# Mutating an antibody Fv against a bacterial HMA domain

The target is a bacterial HMA domain-containing protein: MTTSSTTFSVSGMSCAHCVSAVTRAVQQVDAGANVQVDLDKQTVAVTSGASTDAVKAAIEQAGYPVKSSG

The starting Fv, with heavy (HC) and light (LC) chains each numbered sequentially: VH: QVQLVQSGAEVRKPGASVTVSCKTSGYTSADRYIVWVRQAPGQGLEWMGVISLNYDFTYFAQKFKGRVTLTRDTSTSTVFMELSSLRSDDTAIYYCARLDIYYDPDDEYSGIFFWGQGTLVTVSS VL: DIVMTQSPLSLPVTPGEAASISCRSSQSLLDIHGNIFFDWYLQKPGQSPQLLIYLVPNRFTGVPHRFSGSGSGTEFTLKISRVEAEDVGVYYCMQSGHRYTFGQGTKVEIK

Backbone model:
């Protein structure tokens, strides 16, 4: 398993509550994931061994639609 | 028991910088954040920024972007607030406060439960 | 930033009377999960602020039941059913839905 870094463009993040919700949701998929949330840019940068699709699904299930990824 | 202890009062001249420290103790299972709020004499509460104790995350009020820096030392559970390019209207009591966020899939619980004692920063020529 | 507007800014009260403080936000504070990112704080004279109501309408542990918070969307109310002398101070609403902003404060004092 290789780790990869993906930056997700996300909508609806506005507060520290969002940071906790998104980070915990991603870590449910991969407990070792590194998650960096930027509320000004509306981005979530994730370094994880989990697939991009699994991470995207976790972010969306937490209530934050993903616009794009790269 | 959650506690926050701030560094002592400071006096500065306009154009200088000041750093206020905030040491917190008391474990909870929450995601823990330190919020900085100031109160000028006779004025209301004004939020400055927030830093996570758990994650690599900071967030600032627009008014203070470019002048405020928040850093932490996880080994001492201490957060540092630096305000640069001081002006006389930066004279205020500066509070740190602990924001705990309990995330539960069914519900969410948060609040600023504990406030530090405040640190008076006086800016005068 | 979301603007929080309190009214009244000064509220003289007689002990035993009910009191009501309003706060309006410039944007809705309700999220998609039903959380309302709105708090009430009290700052008693010479003290640090203390939490009363978080994520309205939840009363913080140890806060007397005479305090109740209500509201949804952009309109919020703190009610004190029977004011006591210890309730004097400045009451602040705060939103946490986008950054953090406080209302101007409502000074409650015995007349």
């Amino acid at each position: 398993m290789t780790t990869s870094s993906t930056t997700f463009s996300v909508s609806g993040m506005s507060c520290a509550h969002c940071v906790s919700a998104v980070t915990r949701a991603v870590q449910q998929v991969d407990a070792g994931a590194n998650v960096q949330v930027d509320l000004d840019k509306q981005t979530v940068a994730v370094t994880s061994g989990a697939s991009t699709d699994a991470v995207k699904a976790a972010i969306e299930q937490a209530g934050y639609p993903v616009k794009s990824s790269g | 028991q959650v506690q926050l202890v701030q560094s002592g009062a400071e006096v500065r001249k306009p154009g200088a910088s000041v750093t206020v420290s905030c040491k917190t103790s008391g474990y909870t299972s929450a995601d823990r954040y330190i919020v900085w709020v100031r109160q000028a004499p006779g004025q209301g509460l004004e939020w400055m920024g927030v830093i996570s104790l758990n994650y690599d995350f900071t967030y600032f009020a627009q008014k203070f972007k470019g002048r405020v820096t928040l850093t932490r030392d996880t080994s001492t559970s201490t957060v540092f607030m630096e305000l640069s390019s001081l002006r006389s209207d930066d004279t205020a009591i500066y509070y740190c406060a602990r924001l705990d966020i309990y995330y539960d899939p069914d519900d969410e619980y948060s609040g600023i439960f504990f406030w530090g004692q405040g640190t008076l920063v006086t800016v005068s020529s | 930033d979301i603007v929080m507007t309190q009214s009244p800014l000064s509220l003289p009260v007689t002990p035993g009377e009910a009191a009501s403080i309003s706060c309006r936000s410039s944007q809705s504070l309700l999220d998609i999960h039903g959380n309302i990112f709105f708090d009430w704080y009290l700052q008693k004279p010479g003290q640090s602020p203390q939490l009363l109501i978080y994520l309205v309408p939840n009363r913080f542990t140890g806060v007397p039941h005479r305090f109740s918070g209500s509201g949804s969307g952009t309109e919020f109310t703190l009610k004190i059913s029977r004011v006591e002398a210890e309730d004097v101070g400045v009451y602040y609403c705060m939103q946490s839905g986008h950054r953090y902003t406080f209302g101007q404060g409502t000074k409650v004092e015995i007349k």

Every structure and effect described here comes from computational prediction rather than measurement.

## HC I101→R

True or false: HC I101→R favors binding? False; predicted binding falls sharply. In our starting template, this CDR-H3 isoleucine rests against target helix residues A16, H17 and S20. With arginine, no reliable complex emerges, so we keep the template. A long, charged side chain probably fits poorly here.

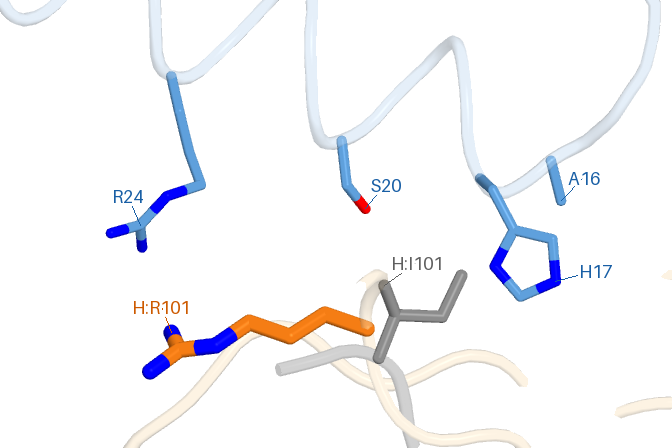
HC I101→R, with the old side chain gray, the new one orange, and target A16, H17, S20 and R24 blue. Each close-up shows one of several predicted models, with close polar atoms joined by dashes; the discussion ignores those that don't recur across predictions.

## HC Y55→F with LC L55→D, G97→R and Y100→K

Do these four mutations improve binding? No, it is predicted to be much worse. HC F55 keeps target T23 and adds R24, while LC R97 retains its backbone hydrogen bond to target S14. LC 55 stays out of contact, and LC 100 loses only a graze of target A16. These contacts leave the drop unexplained.

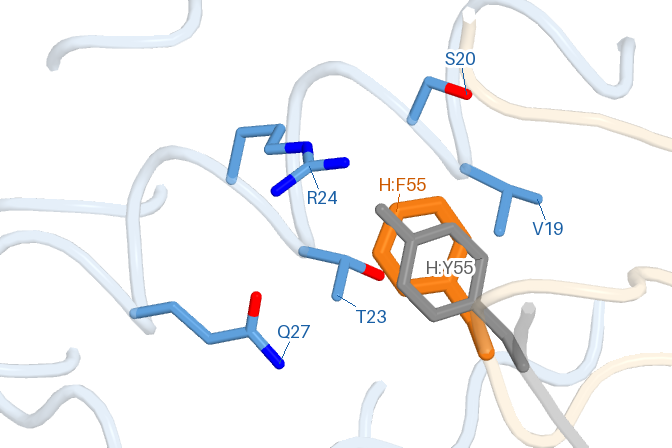
HC Y55→F beside target T23 and R24.

## HC D31→E and I101→L

Say we make both conservative mutations: gain, loss or no real change? A large predicted loss. In CDR-H1, E31 keeps the bonds to target S20 and R24 but fits less closely against S20. HC L101 holds target H17 while losing A16 and S20. Shape seems to matter even when chemistry is preserved.

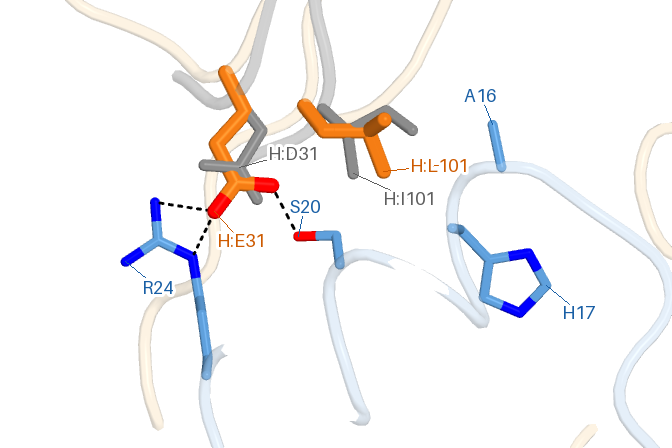
HC I101→L and D31→E with target A16, H17, S20 and R24.

## HC S29→N, Y55→I, L99→F and I101→T

True or false: this set beats the template? False; expected binding is far weaker. In the template, HC S29 and L99 only graze the target, while Y55 and I101 lie against its helix. The mutant cannot be placed with confidence, so we cannot tell which mutation does the damage.

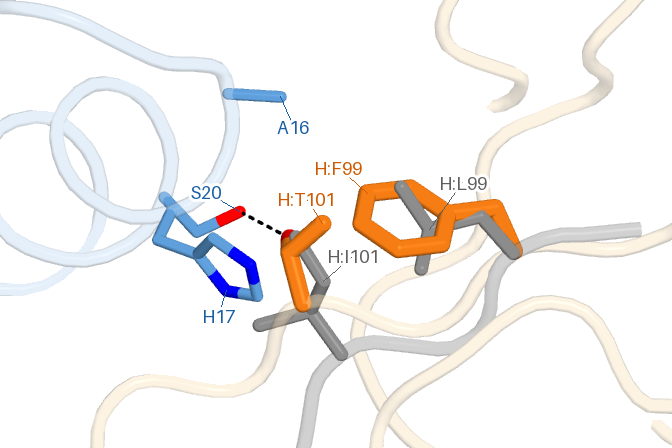
HC I101→T and L99→F near target A16, H17 and S20.

## HC L99→Q

Does HC L99→Q improve binding? Yes, the prediction improves, and Q99 enters the template. The CDR-H3 leucine brushes target A16; glutamine brushes H17 too, and LC S96 gains a hydrogen bond to that histidine. A polar amide may suit the histidine's surroundings and help a neighbor engage it.

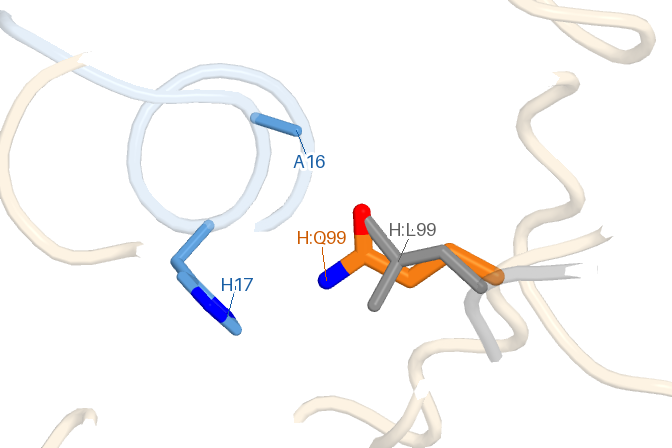
HC L99→Q near target A16 and H17.

## HC Y55→Q and S110→R with LC F37→W and R99→K

Suppose we introduce all four: gain, loss or neither? A large computed loss. HC Q55 hydrogen-bonds to target T23 but gives up R24, and LC K99 loses the salt bridge to target D40. LC W37 still meets target H17, but HC 110, HC E108 and LC S96 all let go of it, which may contribute.

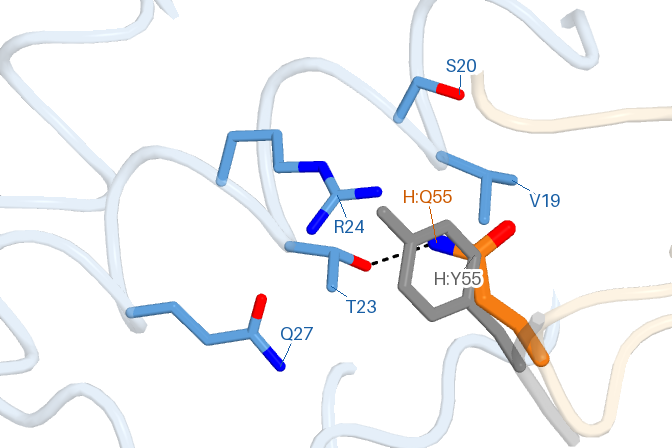
HC Y55→Q beside target T23 and R24.

## HC D107→R

True or false: HC D107→R favors binding? False; modelled binding weakens. Neither residue at this CDR-H3 position contacts the target steadily, so any effect of reversing the charge is presumably indirect.

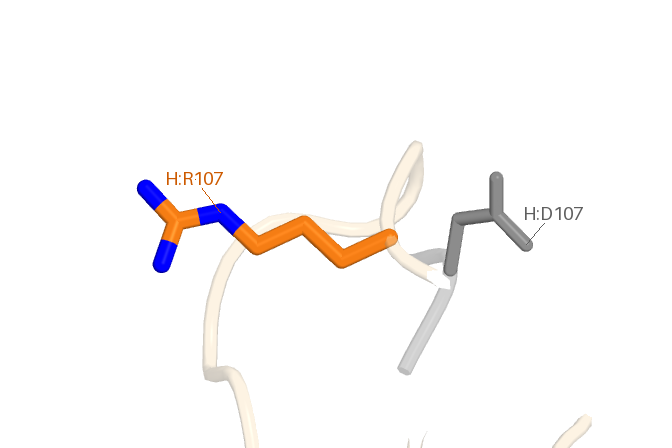
HC D107→R, with the old binder laid onto the new pose and no target residue near enough to draw.

## HC S29→M, D31→E, Y55→F and I101→F

Does this combination help? No, predicted binding is much worse. HC M29 makes no lasting contact, E31 keeps its polar bonds, and F55, lacking a hydroxyl, loses the hydrogen bond to target R24. HC F101 gives up target A16, and LC hydrogen bonds to target H17 and S14 disappear. The added bulk may shift the fit.

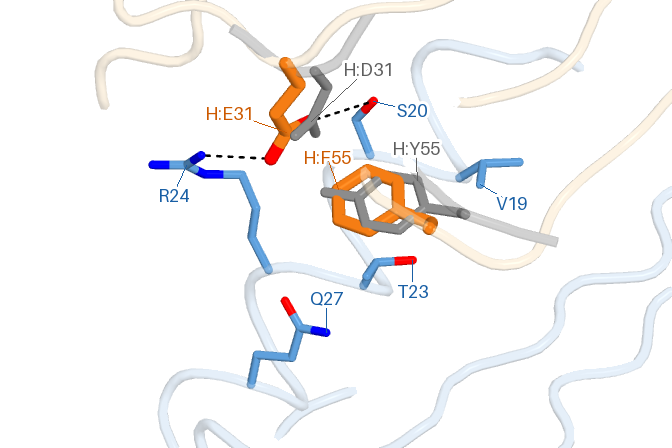
HC Y55→F and D31→E with target S20, T23 and R24.

## HC Y33→R

Say we engineer in HC Y33→R: gain, loss or no change? A large predicted loss, with no dependable binding pose. This CDR-H1 tyrosine lies against target A16 and hydrogen-bonds to both A16 and S20. Flexible, charged arginine probably cannot replace a rigid ring carrying a well-placed hydroxyl.

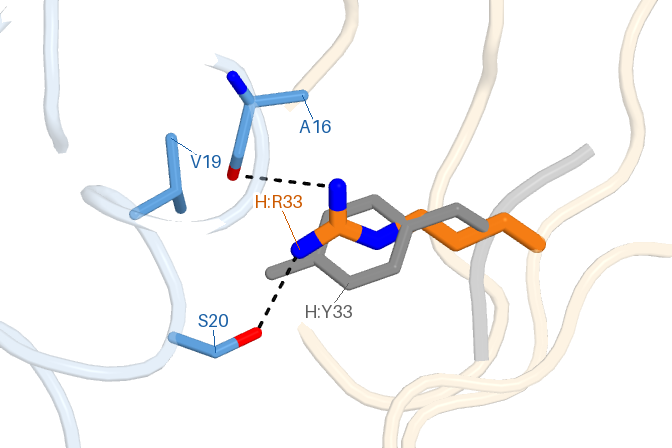
HC Y33→R beside target A16, V19 and S20.

## HC S29→A and D31→P

True or false: this CDR-H1 pair favors binding? False; computed binding drops steeply. Alanine loses a faint contact with target R24. Proline, having no carboxylate, forfeits both the R24 salt bridge and the hydrogen bond to target S20. HC E108 also releases target H17, so the disturbance seems to spread.

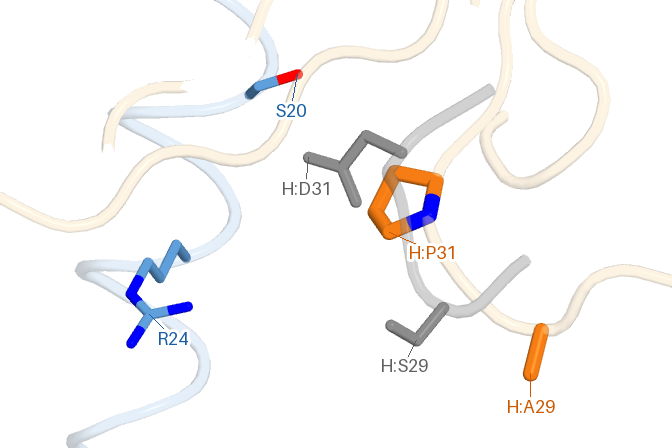
HC D31→P and S29→A near target S20 and R24.

## HC Y103→G

Does HC Y103→G improve binding? No, it is predicted to weaken. The CDR-H3 ring covers target A21 and R24, whereas glycine hardly reaches R24. HC E108 and LC S96 also lose their bonds to target H17, perhaps because glycine loosens the loop.

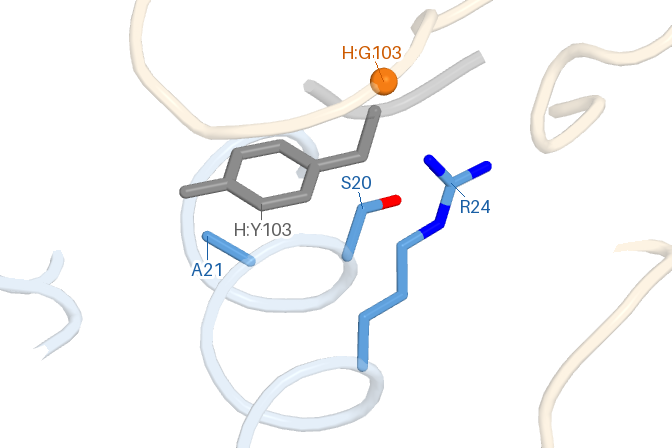
HC Y103→G with target S20, A21 and R24.

## HC R32→T with LC R99→G

Suppose we replace both arginines: gain, loss or neither? A predicted gain, and both mutations join the template. HC 32 has no stable contact either way. In CDR-L3, G99 surrenders the salt bridge to target D40 but keeps the backbone hydrogen bond with S14. That bridge appears dispensable, though the contacts do not explain the gain.

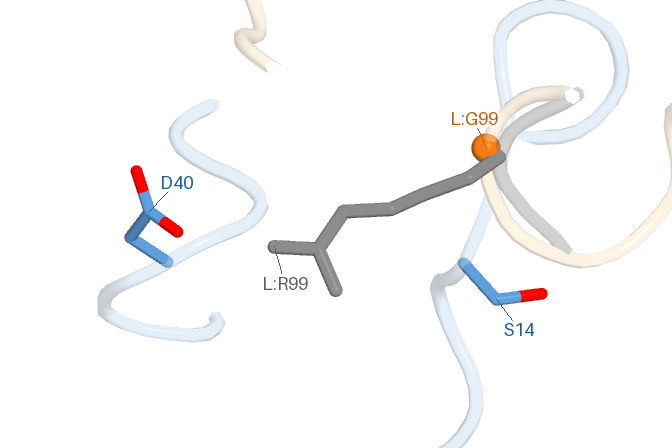
LC R99→G beside target S14 and D40.

## HC Q99→M, E108→I and F113→V with LC F60→Y

True or false: these mutations improve on the template? False; expected binding declines. HC I108 cannot hydrogen-bond to target H17 as glutamate does, and HC M99 no longer brushes it. HC 113 and LC 60 remain out of contact. The histidine may prefer polar company, although this round isolates no cause.

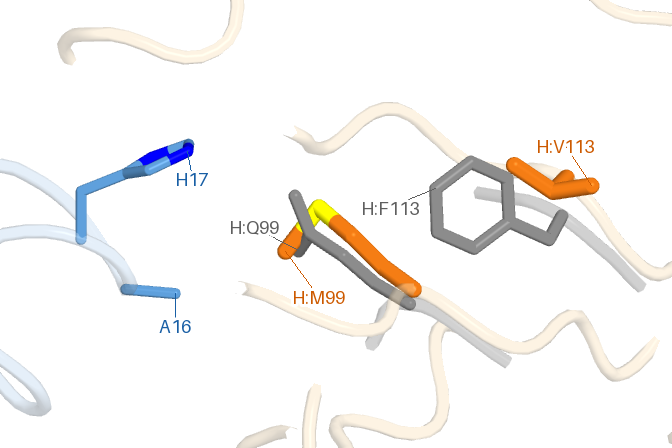
HC Q99→M and F113→V with target A16 and H17.

## HC Y55→I and D106→G with LC F37→Y and N58→G

Do these four improve binding? Yes, by prediction, and all enter the template. In CDR-H2, I55 leaves target T23 for V19, V35 and V37, a natural match for a branched hydrocarbon. HC D56 trades its hydrogen bond to target Q36 for backbone pairing with V37, which HC F57 now touches too.

LC Y37 stays against target H17, and neither glycine site makes steady contact. The valine packing is a plausible cause, but HC Y55→I is never tested alone and also appears in the unfavorable fourth round.

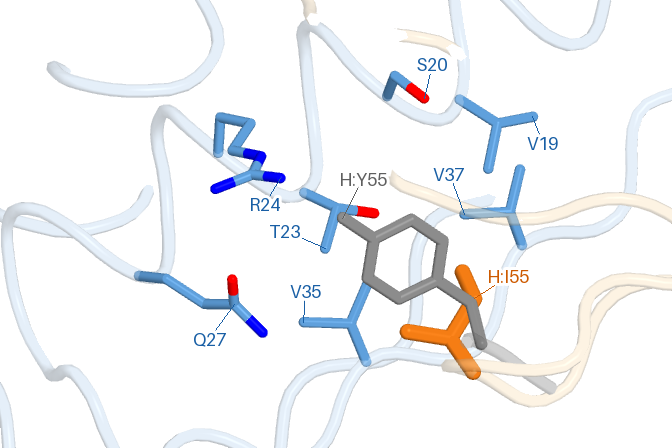
HC Y55→I with target V19, T23, V35 and V37.

## HC F57→Y and Y103→H with LC S96→L and H98→L

Say we add this set: gain, loss or no change? A large modelled loss. HC Y57 loses target V37, and neighboring I55 loses two valines. HC H103 shifts from target S20 toward R24. LC L98 keeps target S14, but L96 lacks the hydroxyl that bonds to target H17. Both packing and polar losses may count.

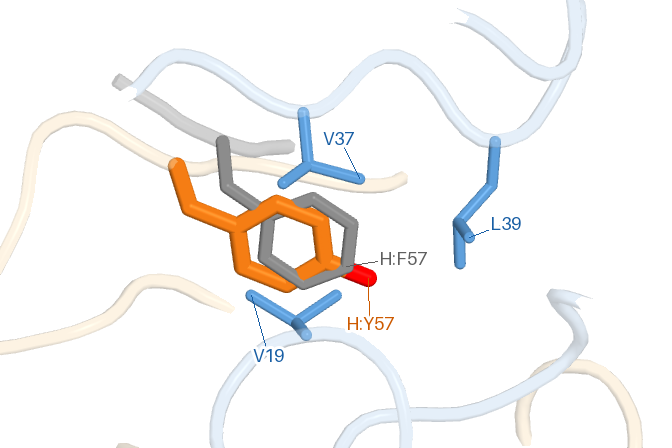
HC F57→Y beside target V19, V37 and L39.

## HC F57→L and Y103→D

True or false: replacing these two rings favors binding? False; the prediction is far worse. HC L57 keeps the same partners, yet I55 loses target V19 and V35, and HC D56 loses its backbone pairing. HC D103 exchanges target S20 and A21 for R24. Placing an acid near that arginine apparently cannot compensate.

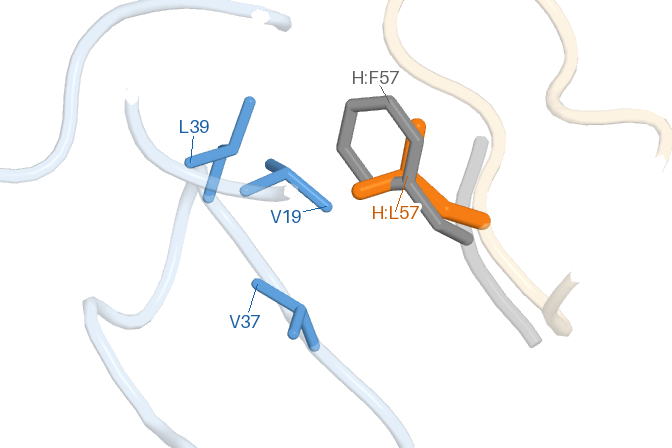
HC F57→L beside target V19, V37 and L39.

## HC Y59→R and I101→T

Does this pair improve binding? No, computed binding is much weaker. In CDR-H2, R59 keeps target L39 and bonds to the S14 backbone, but leaves D40. Smaller, more polar HC T101 only skims the helix where isoleucine packs against target A16 and H17. New hydrogen bonds seem not to repay the lost packing.

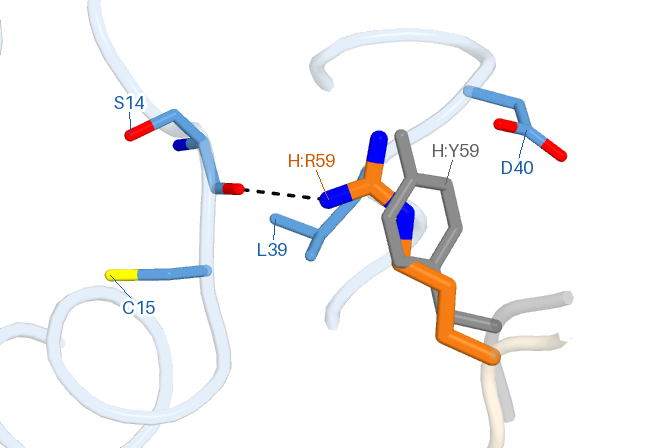
HC Y59→R with target S14, L39 and D40.

## HC Y59→W and E108→Q with LC Y37→W and G97→K

Suppose we make these four mutations: gain, loss or neither? A large predicted loss. HC W59 and LC W37 add hydrogen bonds to target D40 and H17 respectively, and LC K97 keeps its backbone bond. However, HC Q108 nearly leaves target H17 and HC I55 loses target V35 and V37, which may outweigh those additions.

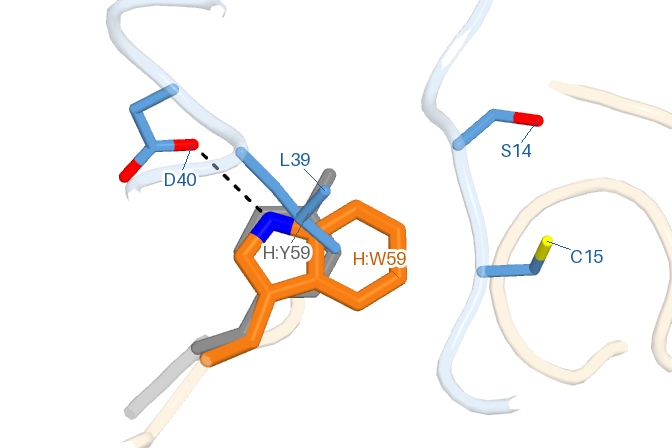
HC Y59→W with target S14, L39 and D40.

## What does this target want?

The best design is the template from round fourteen, predicted to bind far better than the start, with a confidently modelled interface. It carries HC R32→T, Y55→I, L99→Q and D106→G, plus LC F37→Y, N58→G and R99→G.

Its sequence is: VH: QVQLVQSGAEVRKPGASVTVSCKTSGYTSADTYIVWVRQAPGQGLEWMGVISLNIDFTYFAQKFKGRVTLTRDTSTSTVFMELSSLRSDDTAIYYCARQDIYYDPGDEYSGIFFWGQGTLVTVSS VL: DIVMTQSPLSLPVTPGEAASISCRSSQSLLDIHGNIYFDWYLQKPGQSPQLLIYLVPGRFTGVPHRFSGSGSGTEFTLKISRVEAEDVGVYYCMQSGHGYTFGQGTKVEIK

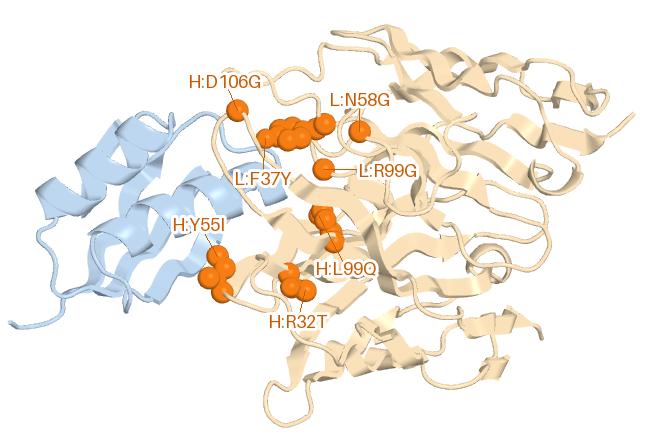
The final complex, with the target pale blue, the binder pale orange and side chains that differ from the start as orange spheres.

Along the target helix, the predictions favor a close fit: tyrosines at HC 33 and 103, isoleucine at HC 101, and aspartate at HC 31 to engage target S20 and R24. Around target H17, they favor polar HC Q99, HC E108 and LC S96 beside an aromatic LC 37.

On the target's hydrophobic patch of V19, V35, V37 and L39, the favored arrangement has aliphatic HC I55, aromatic HC F57 and Y59, and backbone pairing from HC D56. CDR-L3 holds target S14 largely through its backbone.

The predictions disfavor arginine at HC 33, 101 or 107 and glycine at HC 103. Less certainly, because those mutations come in groups, they also disfavor reshaping HC 31, 57 or 59, or giving up close packing for extra hydrogen bonds.